The starting design is an 81-residue helical minibinder that lays its second and fourth helices, an early loop and its C-terminal tail against a bacterial CENP-V/GFA domain-containing protein.

Target: MRSRTATCSCGQLRIEVQGEPLGIGVCHCLACQRRTGSVFAALAGFAAPYKVYGTAIEYVRVGDQGAKFRFRFCPVCGTNLFHTEEGGDESSVGVAVGGFADPTFPPPQDSVYDCRRHSWVQLPPGTTIYEKNPL

Starting binder: GPLTAAEVLDRFVREGERELSEEGLALLAGAYERFAARVRKRMREENPEEVRARLETPEERARLERRMLLAFIAFLFFRVD

In silico complex, binder last:
Amino acid sequence: MRSRTATCSCGQLRIEVQGEPLGIGVCHCLACQRRTGSVFAALAGFAAPYKVYGTAIEYVRVGDQGAKFRFRFCPVCGTNLFHTEEGGDESSVGVAVGGFADPTFPPPQDSVYDCRRHSWVQLPPGTTIYEKNPL
Amino acid sequence: GPLTAAEVLDRFVREGERELSEEGLALLAGAYERFAARVRKRMREENPEEVRARLETPEERARLERRMLLAFIAFLFFRVD
């Protein structure tokens, strides 16, 4: 099973994941735009096990559908590296694709909250597009 | 009979030619069950007549199951607005 490591800008916060991502997608919602300081978040989901190294600070946010998300940031450099759903921390993790620093990382398969996509952002051919969420 | 969460996820993993440990699959199945329960509760609260229609036939139930799986996979992404 392949191991991958995502790392914050300064290197002190790292997450090691196993296997291929369960899904890769982009989220255009305004909260993701604000959180990342970019025009979307690119995220990949991985099942447990995963291992975290270093120290993170948390920001907890309630999503549109009531789930609580625990976003982890490096307190030194500010990178938002990964997140979990509260209560699901041991089962899976969402990782910022940019944290892998690998331009060969596979492209997104899904685009959510397309209703907030900047008009100049184009998605790879074959991407499944959702106005908001699949449900 | 109907598939368990573990069976649904195992099929999805195999269809994508992924590998997942038995422990990882069991943990993910638990997360899927909790996610699906929350979504079903929300759907019943917001539009009970639509939920009833989606459960009316085997075809509609299968479509809902597939959409639920897709929603769960997308759940690994943050969604807010």

Helix 4 runs from the target's C-terminal P134 and L135 to its strand residues F69 and H83, while R38 on helix 2 forms a salt bridge with target E85. All structures here, and the binding outcomes drawn from them, are computed rather than measured.

In round 1, the R67M/L76T/D81T variant is predicted to bind far less tightly than its parent, the best design so far. The original R67 touches target Y130, P134 and L135, the L76 backbone hydrogen-bonds to target H83, and D81 rests against target C29, D64 and Y113. The variant has no reliable placement, and the three effects cannot be separated.

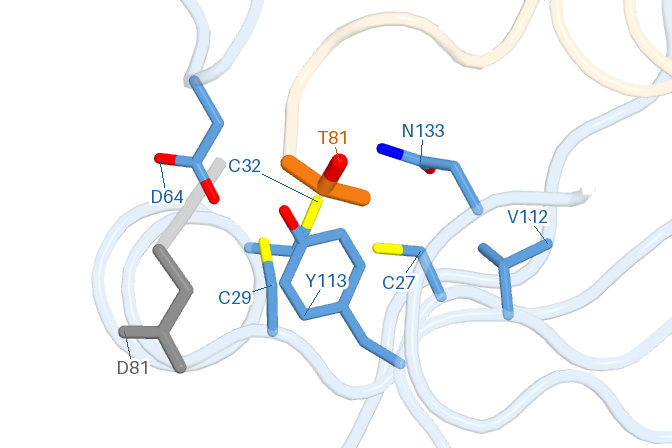
D81T overlaid on the parent's pose near target C29, D64 and Y113, with the old side chain gray, the new one orange and target residues blue. In every panel, a dashed line is a polar contact in that particular model; some don't hold up in repeat predictions, and the text doesn't count them.

Introducing E19L in round 2 produces a predicted loss in binding. This loop glutamate only grazes target M1, so its contacts do not explain the loss.

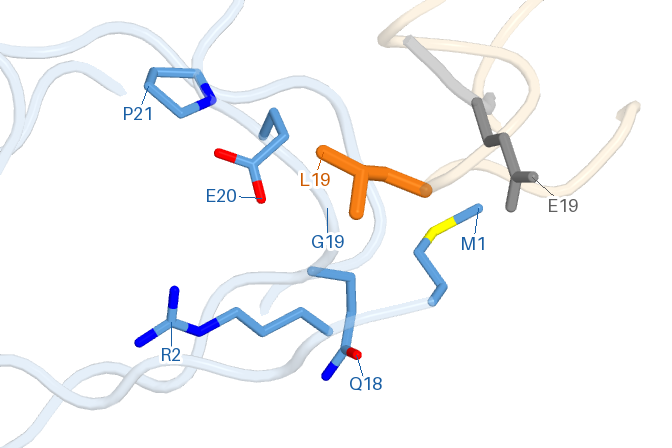
E19L overlaid on the parent's pose near target M1, R2 and P21.

The F75Y complex of round 3 is modelled as about as tight as the parent's. Either ring on helix 4 lies against target A67, F69 and E85. Tyrosine adds a hydrogen bond to E85, perhaps only repaying the cost of desolvating its hydroxyl. F75 stays.

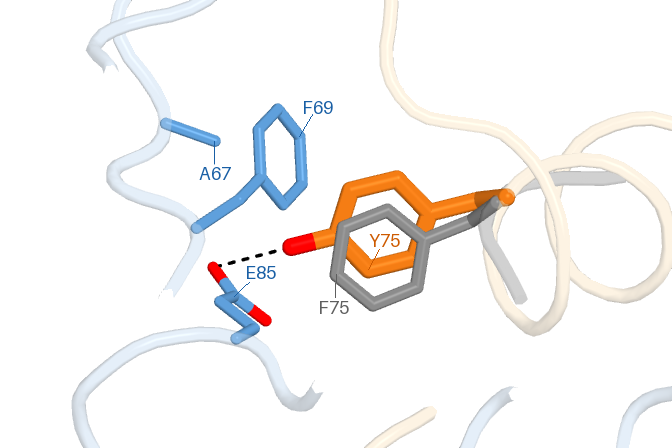
F75Y beside target A67, F69 and E85.

In round 4, the L27D variant is expected to bind less tightly. Leucine on helix 2 leans on target S91, and a short, charged aspartate probably replaces that packing poorly.

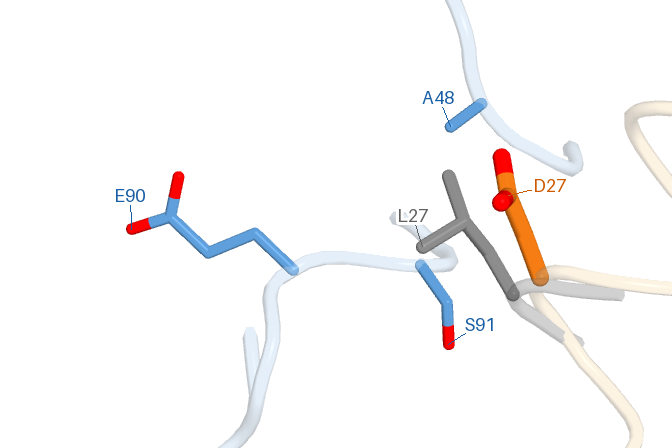
L27D near target A48, E90 and S91.

F78N, in round 5, lowers predicted binding. The helix 4 phenylalanine only brushes target C27, C32 and L43, but these nonpolar neighbours may suit it better than a polar amide.

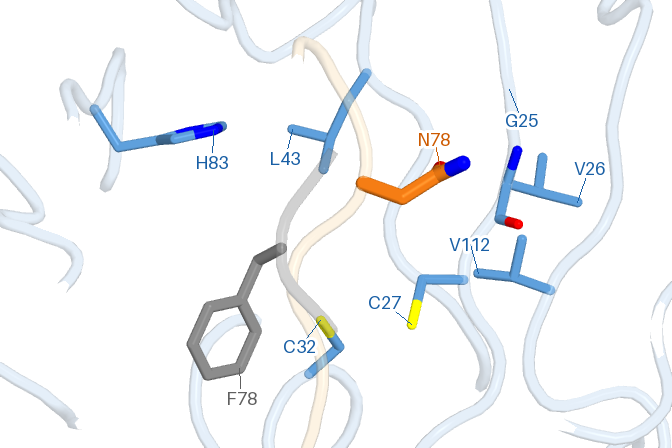
F78N among target C27, C32 and L43.

The R34G/M68I/D81K complex of round 6 is computed to be far weaker. It removes the R34 side chain that hydrogen-bonds to the target's G87 backbone, reshapes a contact with target L135 and reverses a tail charge. Glycine may also loosen helix 2, but no single mutation can be blamed.

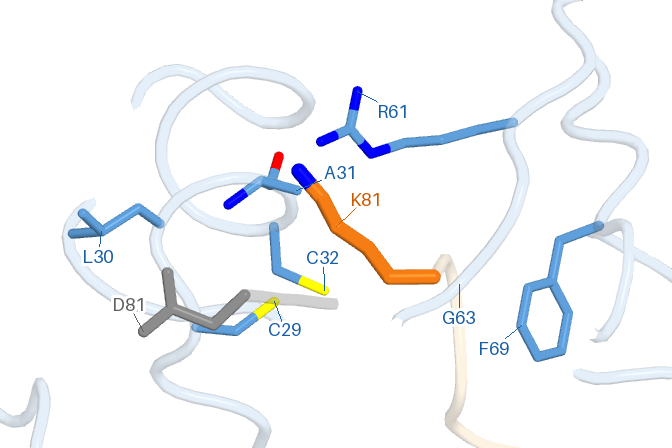
D81K overlaid on the parent's pose near target C29, R61 and G63.

In round 7, the R34M variant is predicted to bind less tightly. Methionine suits a helix but cannot donate arginine's hydrogen bond to target G87, suggesting that the polar tip matters.

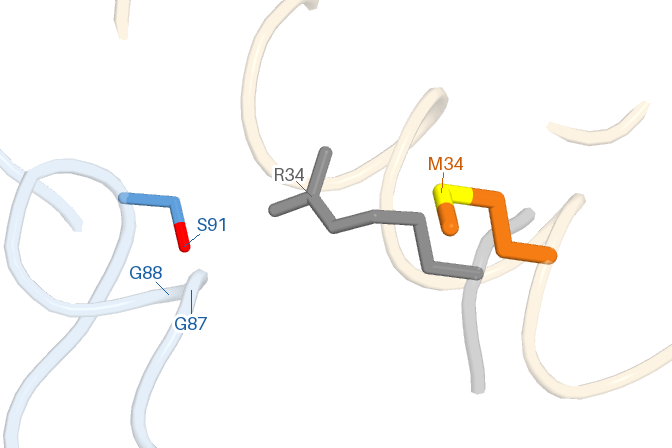
R34M near target G87, G88 and S91.

S21Y, in round 8, produces a large loss in modelled binding. The loop serine hardly reaches target M1, so the contacts offer no explanation, though the binder's own loop may need a small residue.

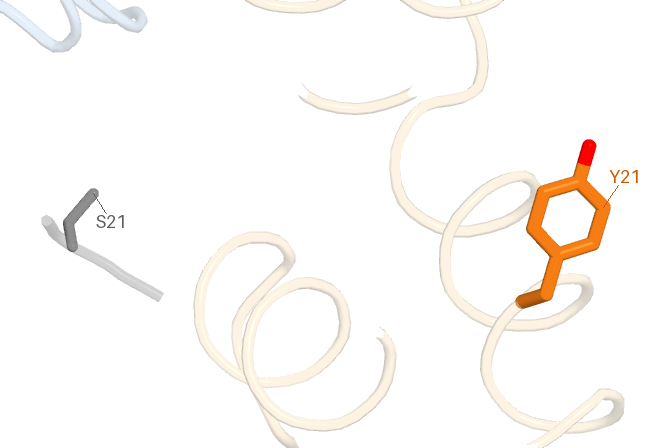
S21Y overlaid on the parent's pose, with no target residue close enough to draw.

The R79G complex of round 9 is predicted to be tighter, and this variant becomes the parent. The tail arginine gives up its contacts with target Y113 and N133, and the glycine backbone hydrogen-bonds to target R61. Binder L70 gains target P134 and binder D81 gains target G63 and Q65, while binder R42 and R67 lose some contacts. Glycine's flexibility plausibly lets the tail settle more comfortably.

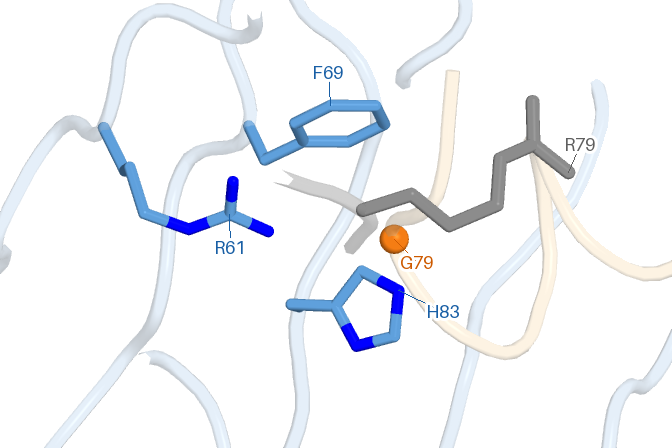
R79G near target R61, F69 and H83, with the old binder overlaid on the new pose.

In round 10, the R67I variant is expected to bind far less tightly. In this parent, the helix 4 arginine hydrogen-bonds to the target's P134 backbone. An isoleucine side chain cannot, which may account for the loss.

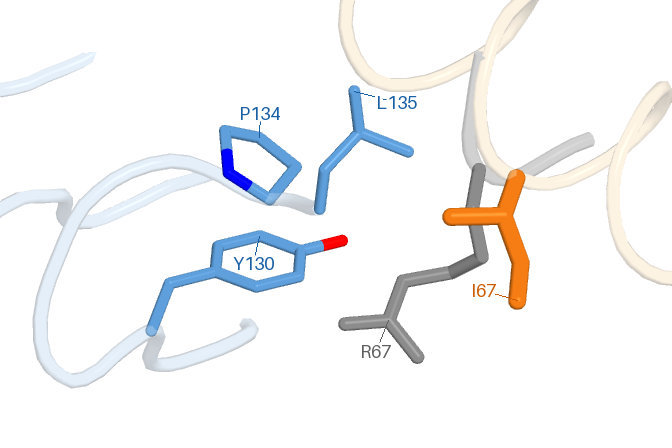
R67I overlaid on the parent's pose near target Y130, P134 and L135.

Introducing E19Y/L28F/F77L in round 11 sharply reduces predicted binding. In the parent, E19 skims target M1, L28 meets target A47 and S91, and F77 covers target L22, G45, S92 and V93. The variant cannot be placed reliably. Losing E19 may contribute, as in round 2, but its effect is not isolated here.

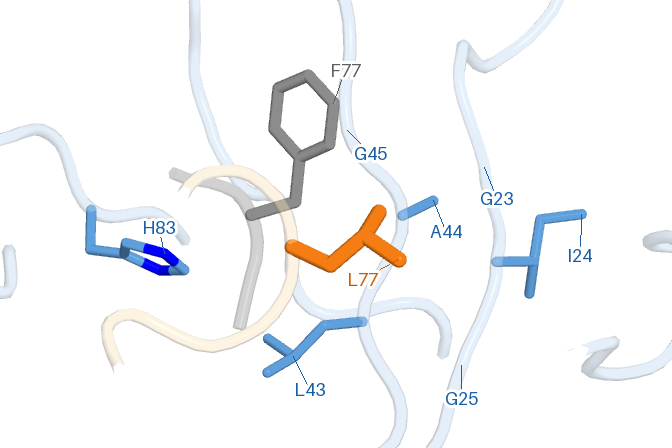
F77L near target G23, L43, G45 and H83.

The F77I complex of round 12 is modelled as tighter, and the mutation is carried forward. Isoleucine on helix 4 trades the ring's contacts for target G23 and L43, keeping the backbone hydrogen bond to target H83. Binder L28, L76 and F78 pick up target L22, S92 and V26 respectively, although a few other contacts go. A compact, branched side chain seems to fit these strands better.

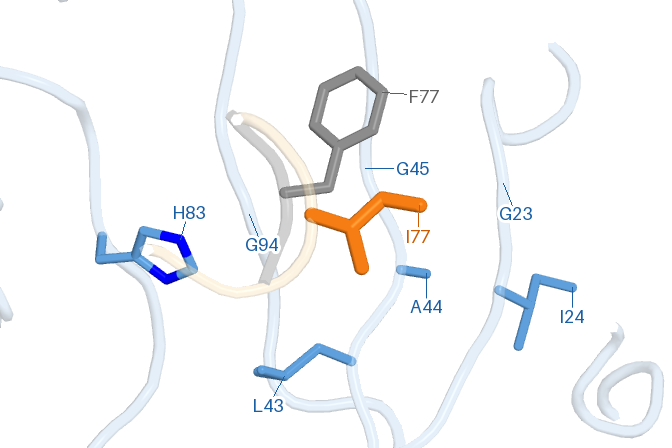
F77I near target G23, L43 and H83.

In round 13, the I73W variant is predicted to bind far less tightly. Isoleucine on helix 4 scarcely meets target L22. Tryptophan does pack there, but binder L20 loses target A47, so the bulk may disturb the neighbouring fit.

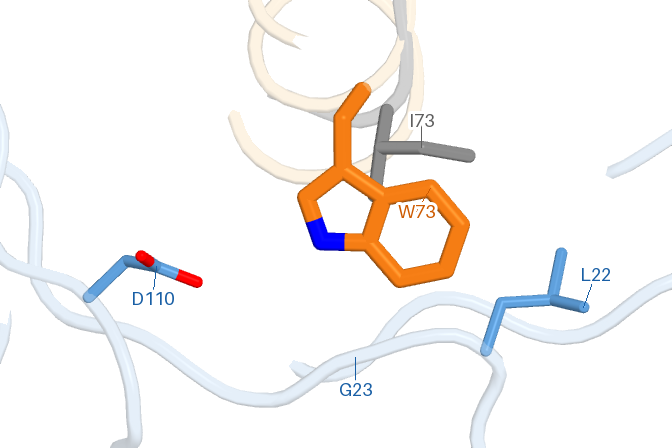
I73W near target L22, G23 and D110.

I73Y, in round 14, also produces a large predicted loss. Tyrosine finds no lasting target contact. Since both aromatics fare badly whether or not they reach target L22, isoleucine may serve the binder's own packing.

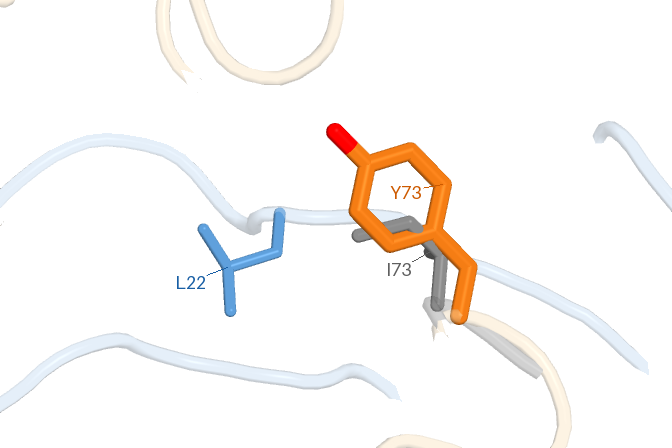
I73Y beside target L22.

The R18M/M68I/V80I complex of round 15 is computed to be tighter, and all three mutations pass into the parent. In the early loop, M18 keeps contact with target L22 but loses arginine's hydrogen bonds to the target backbone at P21 and L22. Binder position 68 still only grazes target L135. In the tail, I80 extends valine's contact with target Y113 to V112 and N133, while binder D81 loses a backbone hydrogen bond to N133. The broader packing is a plausible cause, but no variant isolates it.

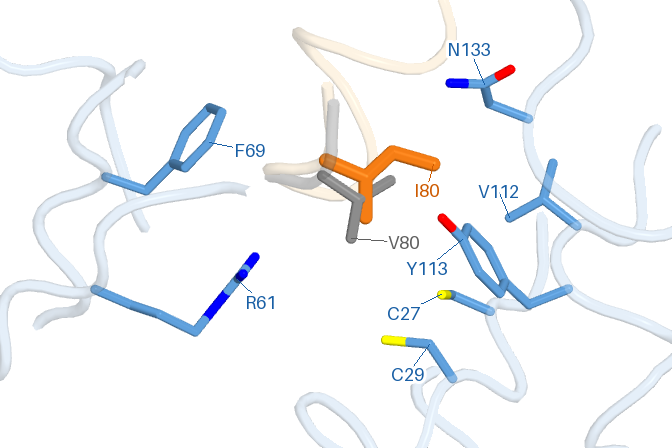
V80I near target V112, Y113 and N133.

In round 16, the F12I/F75L/F78I variant is expected to bind far less tightly. The binder docks differently: position 75 leaves target A67, F69 and E85 for the patch around G23 and L43, and position 78 shifts from around target V26 and V112 toward F69, F71 and H83. On helix 1, position 12 loses its faint touch on target L22. The rings may help set the pose, though their roles cannot be separated.

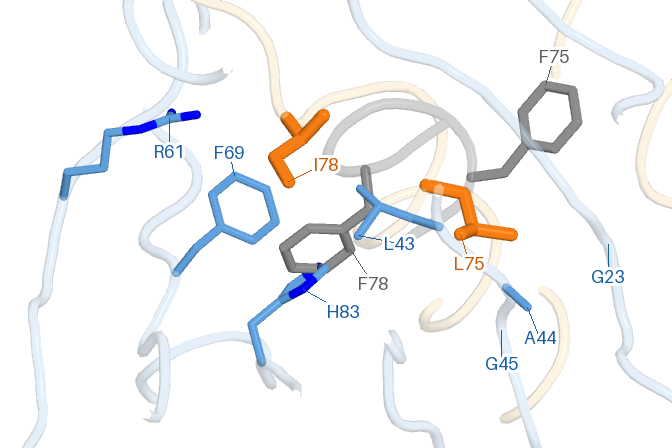
F78I and F75L near target L43, F69 and H83, with the old binder overlaid on the new pose.

L76F, in round 17, produces a large loss in predicted binding. This helix 4 position keeps target S92 and its backbone hydrogen bond to target H83, and the ring adds target L22 and G45. The contacts do not explain the loss, though crowding is possible.

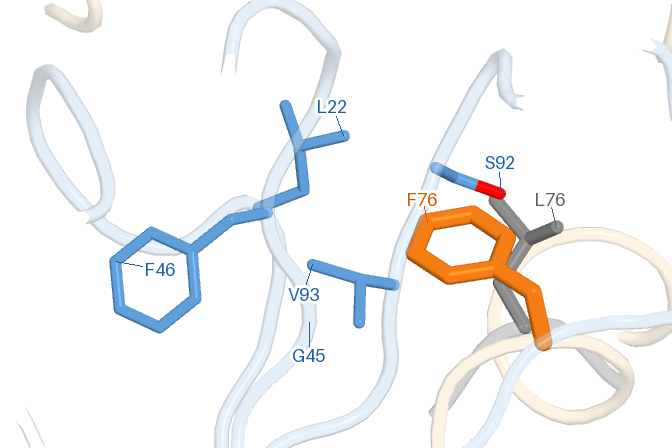
L76F near target L22, G45 and S92.

The best design overall comes from round 15, carries R18M/M68I/F77I/R79G/V80I and is predicted to bind far more tightly than the start.

Final binder: GPLTAAEVLDRFVREGEMELSEEGLALLAGAYERFAARVRKRMREENPEEVRARLETPEERARLERRILLAFIAFLIFGID

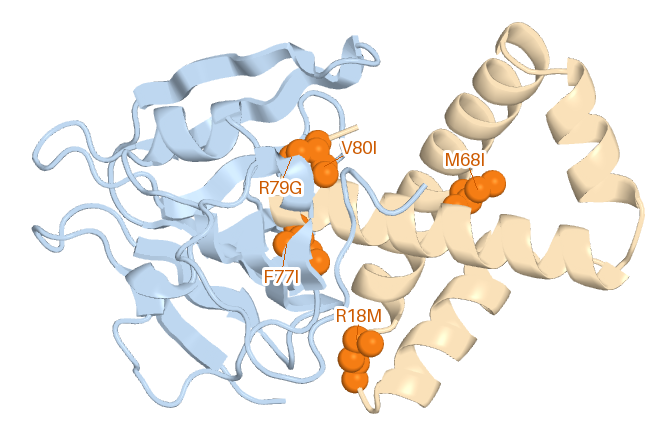
The final complex, with the target pale blue, the binder pale orange and side chains that differ from the start as orange spheres.

The predictions favor a binder that fits the end of helix 4 and its tail against the target's strands, with backbone hydrogen bonds from positions 76, 77 and 79 to target H83 and from 79 to target R61. That stretch does best with an aromatic at 75, leucine at 76, isoleucine at 77, phenylalanine at 78 and glycine at 79. In the best design, I80 then lies against target V112 and Y113, and D81 hydrogen-bonds to the target backbone from D64 to A67.

Around this core, the models favor leucine at binder position 27 and arginines at 34 and 67, which in the final complex reach target D89 and the P134 backbone. They disfavor aromatics at binder positions 21, 73 and 76, small polar residues at 27 and 78, and leucine in place of E19. Added contact alone is a poor guide, since larger rings at 73 and 76 touch more of the target yet are predicted to bind much more weakly.